The difficulty at this site is that greasy and charged surfaces sit side by side. The target, an AfsR/SARP family transcriptional regulator from Streptomyces, presents helices on which leucine, phenylalanine and alanine are interspersed with arginine and histidine. A binder has to cover the nonpolar patches without cutting the charged groups off from water or a suitable partner. Here a 94-residue minibinder is mutated in successive trials, each compared with the best design so far, which I call the reference. All structures and binding effects come from computer predictions, and none has been measured.

Target sequence: MRLHALEAIGRHHRHHGRLCMALTYAMTAAEAEPLRESAHRDITAVHLAEGNATEALRHFASYRHRPRRELGLAPSTEYRRLLAPYLSHPSDTR

Starting binder: MQREAIRRLARDALREAKRRGASPEELRAVIRNLAERVADEEERGGVREFGPAFDIVLEVFKEEYAPSMPPEEALDYILEFADALFDAIEERAQ

Here is the predicted structure of the unmutated complex.
């Protein structure tokens, strides 16, 4: 199965609230290509949909620092925008 | 466990920076120093774990500092801490 197909199926599941399946597909894509930002954004989106903003931020931080970070990959505006609602919402004390 | 010690380190550093009205450059220096001290505290306890330490400091940062700045700026500081913590842990593992 091609990486684009994995991501499309995973996003379909996330859109329909099937978060366990969505995470499985996103993780499979990220494992196949660890520097593929779109897969990591999908993993982050699932964590946020689960209400787990701390895990979303931790995943993002780890993605930035992975051994392949030497390629100078800065997080995209799209990825940063995914996280902004968490940081503007003080209700989560965890 | 070292959780309370790490939380205290983070609170003390971030409250002092806020009290002084630290500039962006000064806050970055505080954050990098905090990462070193957190890594030292973990090493004293026989651990070298990114995730638990990151989670604790993130929570303290959200409580003490994040409400006083734009979400994008808060994200940048959190990510700088993450990078510094990874580096500090790797340095101690050599």
């Amino acid at each position: 199965m091609r990486l684009h197909a994995l991501e499309a199926i995973g996003r379909h599941h996330r859109h329909h609230g099937r978060l366990c399946m969505a995470l499985t597909y996103a993780m499979t894509a990220a494992e196949a290509e660890p520097l593929r930002e779109s897969a990591h954004r999908d993993i982050t989106a699932v964590h946020l949909a689960e209400g787990n903003a701390t895990e979303a931020l931790r995943h993002f931080a780890s993605y930035r620092h992975r051994p392949r970070r030497e390629l100078g990959l800065a997080p995209s505006t799209e990825y940063r925008r995914l996280l902004a609602p968490y940081l503007s919402h003080p209700s989560d004390t965890r | 466990m070292q959780r309370e010690a790490i939380r205290r380190l983070a609170r003390d550093a971030l409250r002092e920076a806020k009290r002084r009205g630290a500039s962006p450059e000064e806050l970055r220096a505080v954050i990098r120093n905090l990462a070193e001290r957190v890594a030292d505290e973990e090493e004293r306890g026989g651990v070298r774990e990114f995730g638990p330490a990151f989670d604790i400091v993130l929570e303290v940062f959200k409580e003490e500092y994040a409400p006083s700045m734009p979400p994008e700026e808060a994200l940048d500081y959190i990510l700088e801490f993450a990078d510094a913590l990874f580096d500090a842990i790797e340095e101690r593992a050599q």

The starting design, our first reference, binds in the model through its third and fourth helices. From helix 3, F54 and L58 cover the area around target L57, while D55 pairs with target R58. From helix 4, L75 and L79 meet target F60, E72 and D76 form salt bridges with target R80, and D83 forms one with target R64.

Trial 1, L79A/D83L, scores far below the reference. Binder L79 lies against target F60, A61 and R64, and binder D83 supplies R64 with a countercharge. The mutations shrink the first side chain and make the second nonpolar, after which the model cannot place the binder reliably. Losing the salt bridge is a plausible cause, but the two effects cannot be separated here.

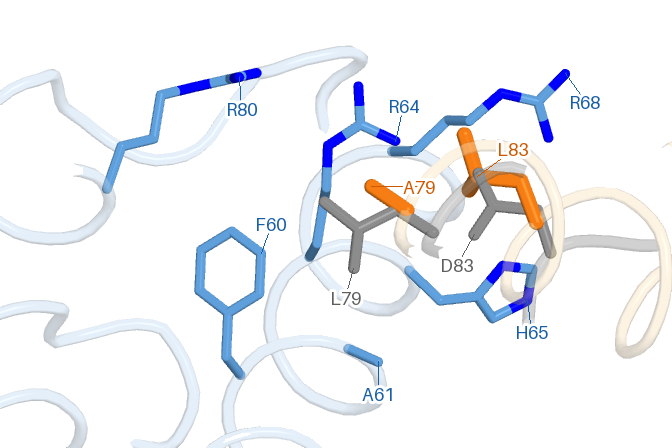
L79A/D83L near target F60, A61, R64, H65 and R68, with old side chains in gray, new ones in orange and target residues in blue. Dashes in these pictures mark polar contacts in a single prediction; the text counts only contacts that most of the models share.

In trial 2, F54R is predicted to be very harmful. The binder's phenylalanine rests on target L57, R58 and A61, whereas the arginine variant has no dependable binding mode. Putting a positive charge over a nonpolar patch, right beside a target arginine, probably costs both packing and electrostatic fit.

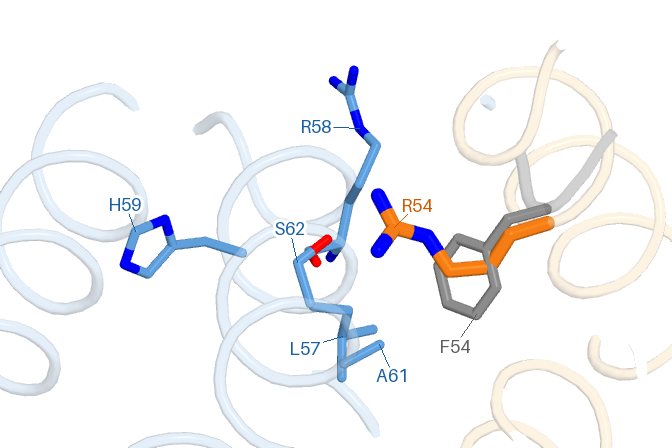
F54R laid onto the earlier design's pose, with target L57, R58, A61 and S62.

Trial 3 makes D83Q, which scores below the reference. Glutamine can still form hydrogen bonds, but it lacks the charge with which aspartate pairs with target R64, and the modelled complex becomes uncertain. This suggests that polarity alone is not enough at binder position 83.

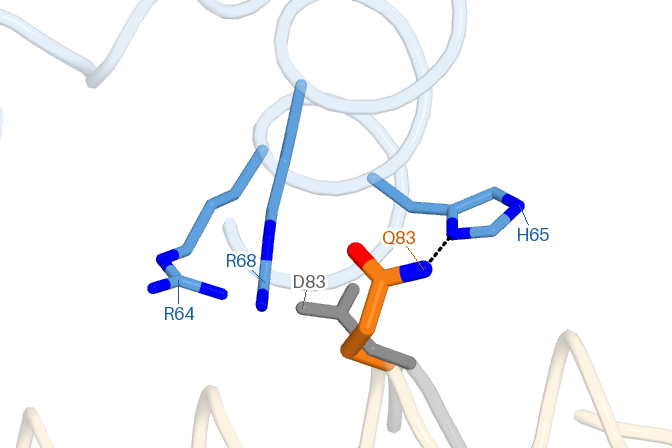
D83Q beside target R64, H65 and R68.

L58F/D83F, in trial 4, is predicted to be harmful. Binder L58 sits against target T54 and L57, where a ring would need more room, and phenylalanine at 83 removes the salt bridge to target R64. No trustworthy arrangement emerges, and the result says little about L58F on its own.

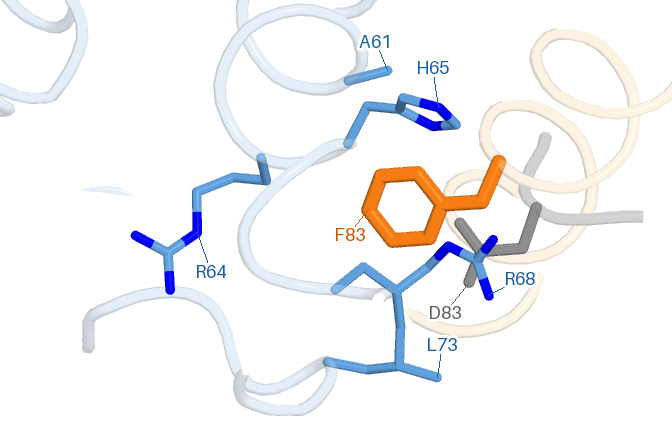
D83F with target A61, R64, H65 and R68.

Trial 5 tries D83Y, and it scores below the reference. Tyrosine could in principle stack against an arginine or accept a hydrogen bond from it, but the model finds no convincing placement. Every replacement of binder D83 so far removes its negative charge, so the pairing with target R64 is the likely common thread.

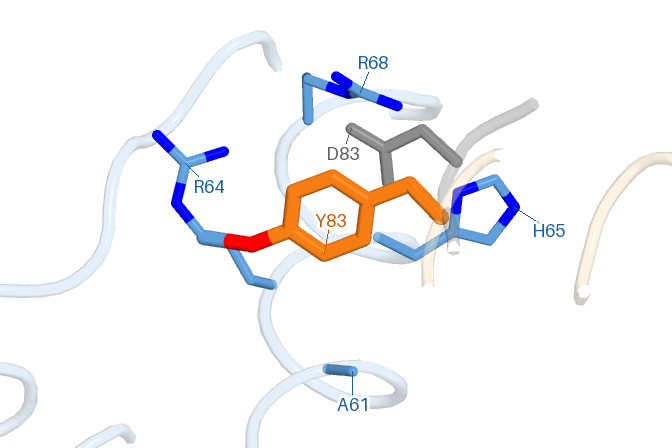
D83Y near target A61, R64, H65 and R68.

For trial 6 the mutation is L75F, and the prediction is that it is harmful. Binder L75 nestles among target F60, R80 and L87. With phenylalanine, the binder's position is no longer well defined. Both residues are hydrophobic, so I read this as a shape problem: the space seems to suit a branched leucine better than a broad, flat ring.

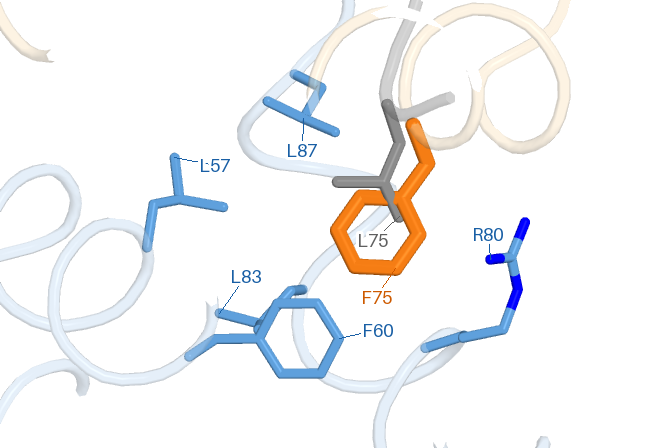
L75F among target L57, F60, R80, L83 and L87.

K62I, in trial 7, scores below the reference. Binder K62 only grazes target Y86, yet the isoleucine variant cannot be docked with any certainty. So slight a contact does not explain the outcome.

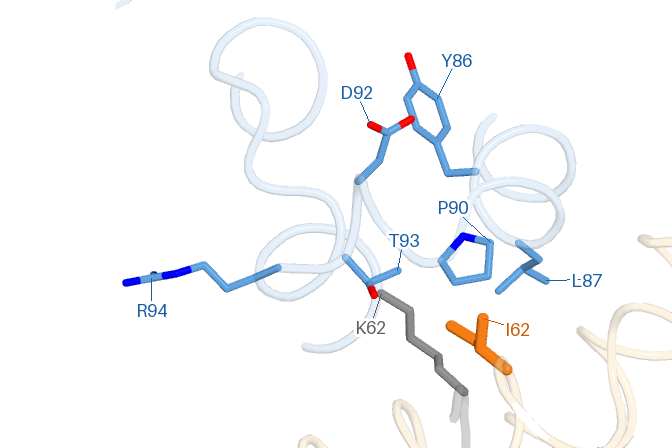
K62I near target Y86 and L87.

Trial 8 combines P71G/F86Q and scores above the reference. Binder P71 rests against target S88, while the glycine replacing it just brushes target A84, L87 and S88. Further along helix 4, binder F86 lies on target S62 and H65. Glutamine keeps the H65 contact and adds a hydrogen bond to the backbone of target A61, which a phenyl ring cannot do.

Elsewhere, binder F50 reaches target A61, binder E72 meets target A84, and binder D87 forms a hydrogen bond with target H65. The helix may be settling into a better position, though neither mutation can take the credit alone. Both are carried forward in the new reference.

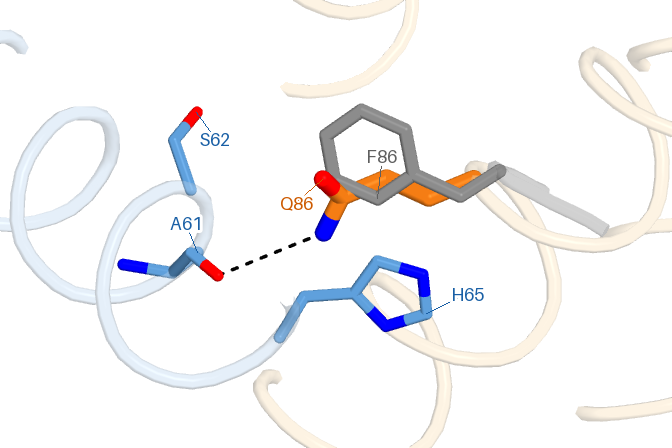
F86Q with target A61, S62 and H65.

In trial 9, L79G is predicted to be very helpful. The binder gives up leucine's contacts with target F60, A61 and R64, and the backbone at 79 now forms a hydrogen bond with R64. Binder A82 also comes to rest on target A61. In exchange, binder D55 loses its packing against target T54 and R58, though not its salt bridge, and binder L75 leaves target A84.

Glycine usually costs helix stability, but it also lets a helix approach its partner closely. The likely explanation is that leucine acts as a spacer, keeping the binder's backbone away from R64. In that light, the result of trial 1 may owe more to D83L than to the smaller residue at 79, although alanine is not tested alone. L79G joins the reference.

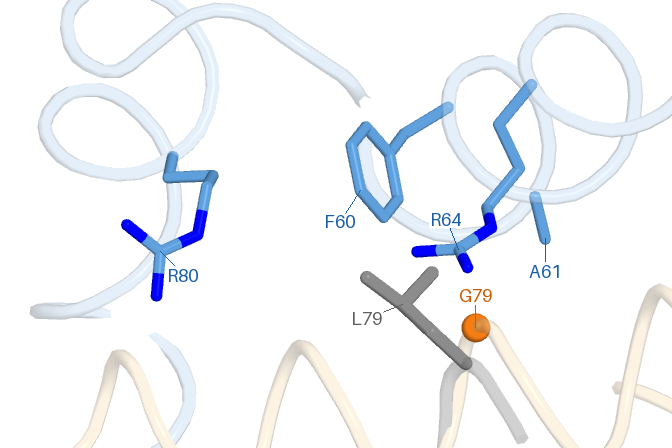
L79G facing target F60, A61, R64 and R80.

Trial 10, E49D/P67D, scores level with the reference. Both are binder loop positions. Residue 49 makes no lasting contact with the target as either acid, and aspartate at 67 gives up the proline's contact with target H89. That peripheral contact appears dispensable, but with no gain the reference stays as it is.

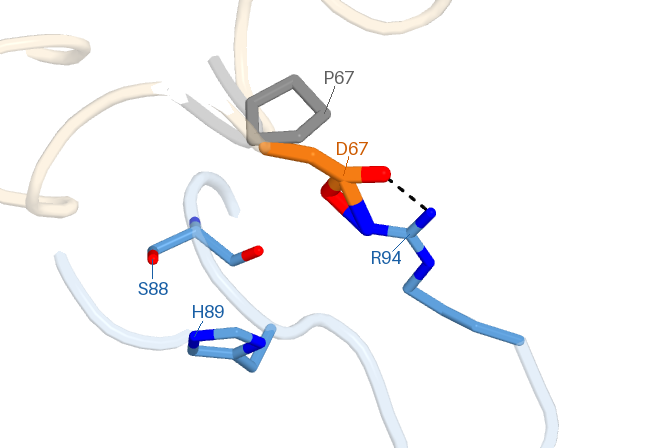
P67D near target S88, H89 and R94.

Y65F is predicted to be harmless in trial 11. This helix 3 residue of the binder does not consistently reach the target with or without its hydroxyl, so there is little for the interface to notice. The mutation is not kept.

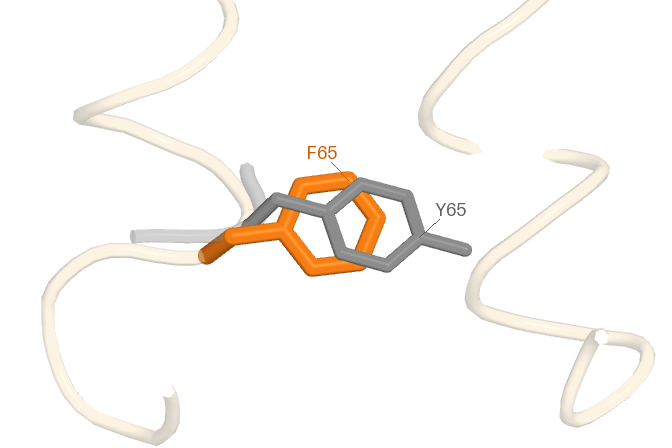
Y65F, with no target residue close enough to be drawn.

Trial 12 pairs A66G/P67D and scores about the same as the reference. Binder A66 only skims target L87. As glycine it forms a backbone-to-backbone hydrogen bond with target H89, and D67 lies against H89 as the proline does. The extra bond brings no net benefit, perhaps because a loop that gains a glycine and loses a proline is harder to hold still. The reference is unchanged.

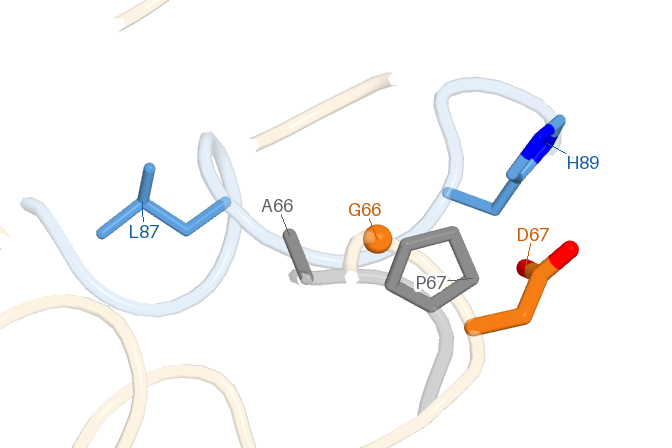
A66G/P67D beside target L87 and H89.

With A66G alone, trial 13 again scores on a par with the reference. The glycine makes only glancing contact with target L87, S88 and H89, and the backbone hydrogen bond does not appear. The alanine's methyl group seems to matter little, and it stays in place.

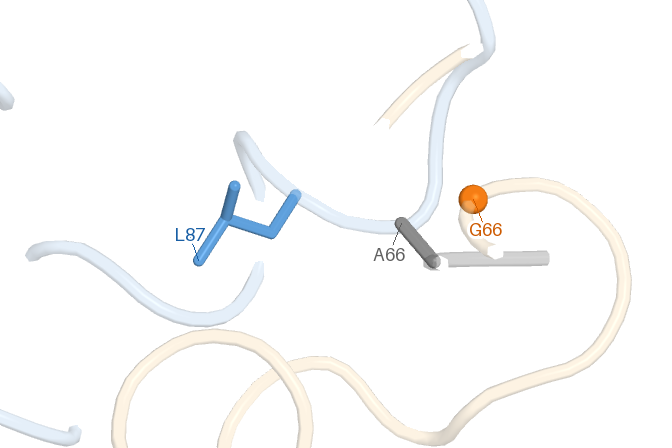
A66G next to target L87.

In trial 14, D55M/D87E is predicted to be harmful. Methionine at binder 55 lies against target T54 and R58 but cannot keep the salt bridge to R58. Glutamate at binder 87 swaps the hydrogen bond to target H65 for simple contact, and reaches target R68 for a new salt bridge. Binder F54 also slips off target L57. Either mutation could be responsible, and the new ion pair evidently does not make up for what is lost.

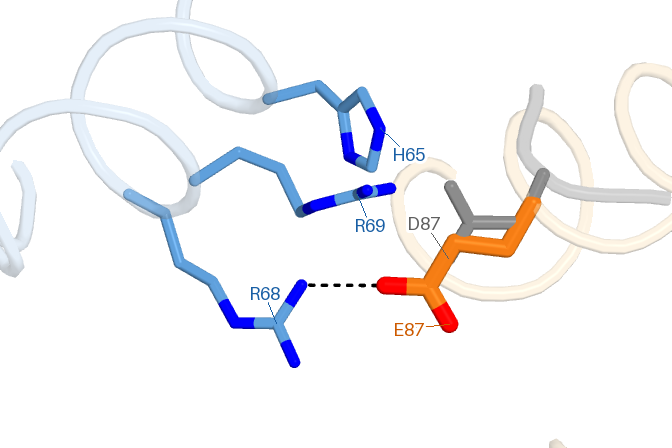
D87E with target H65, R68 and R69.

Trial 15, Y77F, scores even with the reference and is not adopted. Binder position 77 is on helix 4, but neither ring has a persistent contact with the target. Being on a binding helix does not make a residue part of the interface.

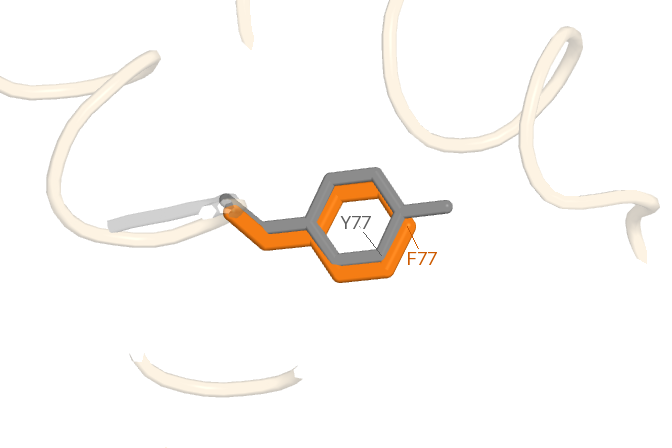
Y77F, which has no target residue near enough to show.

P67D/A84L, in trial 16, is predicted to be harmless. The binder's loop again lets go of target H89, and binder position 84 stays out of contact as either alanine or leucine. Hydrophobic bulk that misses the target adds nothing apparent, so the reference stands.

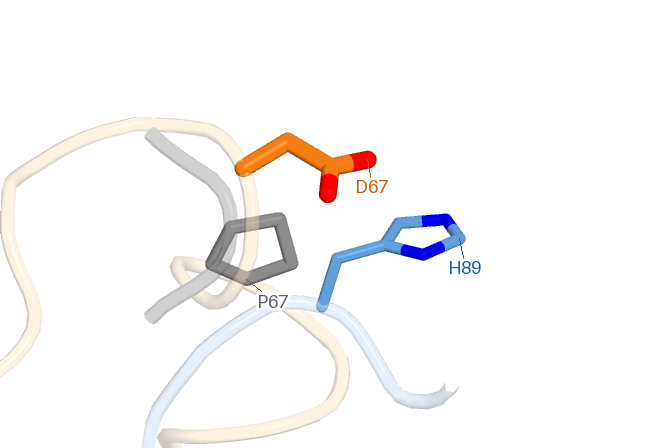
P67D near target H89.

Trial 17 makes Q86N, which scores much like the reference. The shorter amide still touches target H65 but loses the hydrogen bond to the backbone of target A61. Meanwhile, binder E90 takes over from binder D87 as the hydrogen-bonding partner of H65. The polar network here seems able to rearrange, which cautions against crediting trial 8 to the glutamine's hydrogen bond alone. Q86 is retained.

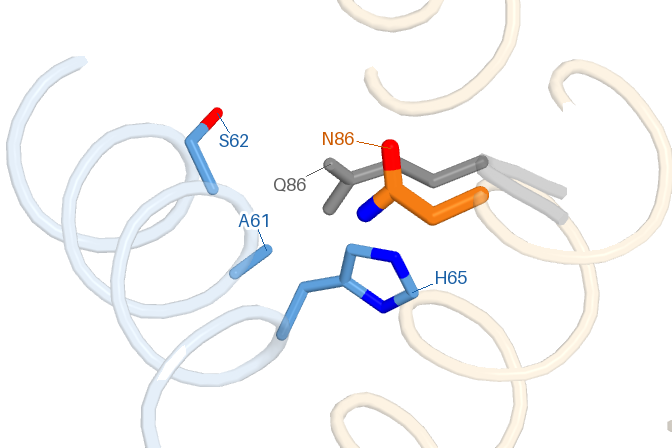
Q86N with target A61, S62 and H65.

F54K/G79E scores far below the reference in trial 18. Lysine replaces the binder ring that covers target L57, R58 and A61, and glutamate puts a side chain back where the binder's backbone meets target R64. The model no longer settles on a binding mode. Trial 2 makes a positive charge at 54 suspect, and trial 9 does the same for bulk at 79, but their shares are unknown.

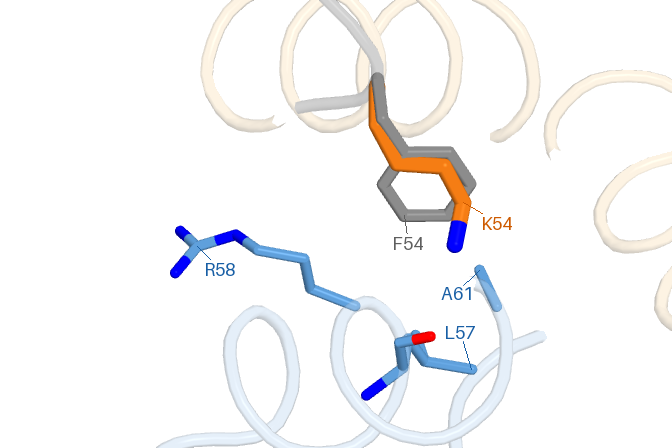
F54K laid onto the earlier design's pose, with target L57, R58 and A61.

Trial 19 introduces G71E/A82F and is predicted to be very harmful. Locally, both residues gain contacts. Binder E71 lies against target A84 and L87 and forms a hydrogen bond with S88, while binder F82 extends from target A61 to S62 and H65. Binder D55, K62 and D83 also pick up contacts, with target T54, L57 and H65 respectively.

However, binder F50 loses target A61 and S62, and binder F54 loses target L57. The larger side chains may be levering the binder out of its close fit, though the pair does not reveal which matters more. Neither is kept.

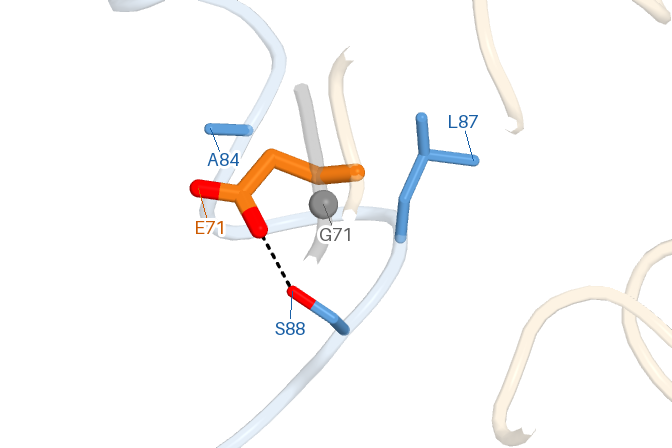
G71E beside target A84, L87 and S88.

The best design overall is the one from trial 9, carrying P71G/L79G/F86Q. It scores far above the starting design, and its interface is modelled with confidence.

Final binder: MQREAIRRLARDALREAKRRGASPEELRAVIRNLAERVADEEERGGVREFGPAFDIVLEVFKEEYAPSMPGEEALDYIGEFADALQDAIEERAQ

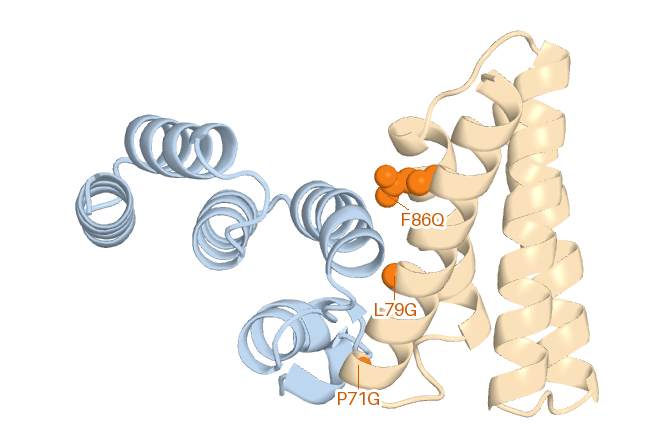
The final complex, with the target in pale blue, the binder in pale orange and the side chains that differ from the start as orange spheres.

For this target, the predictions favor a close-fitting hydrophobic center bordered by acids. On the binder, F54 covers target L57, R58 and A61, with F50 and L58 alongside, and L75 fits among target F60, R80, L83 and L87. They favor glycine at binder 79, where the backbone meets target R64, and the best design also has small residues at 71 and 82.

Among the binder's acids, D83, which pairs with target R64 and R68, has the clearest support. D55 pairs with target R58, E72 with R80 and R81, D76 with R80, and E90 with R69, although none of these is tested alone. Beside target H65, either glutamine or asparagine serves at binder 86. Binder positions 49, 65, 66, 67, 77 and 84 tolerate the mutations tried but gain nothing from them.

The predictions argue against a positive charge at binder 54, a neutral residue at 83, phenylalanine at 75, isoleucine at 62 and bulk at 79, and against enlarging 71 and 82 together. A new contact seems worth having only if the hydrophobic center stays seated and the target's arginines keep their partners.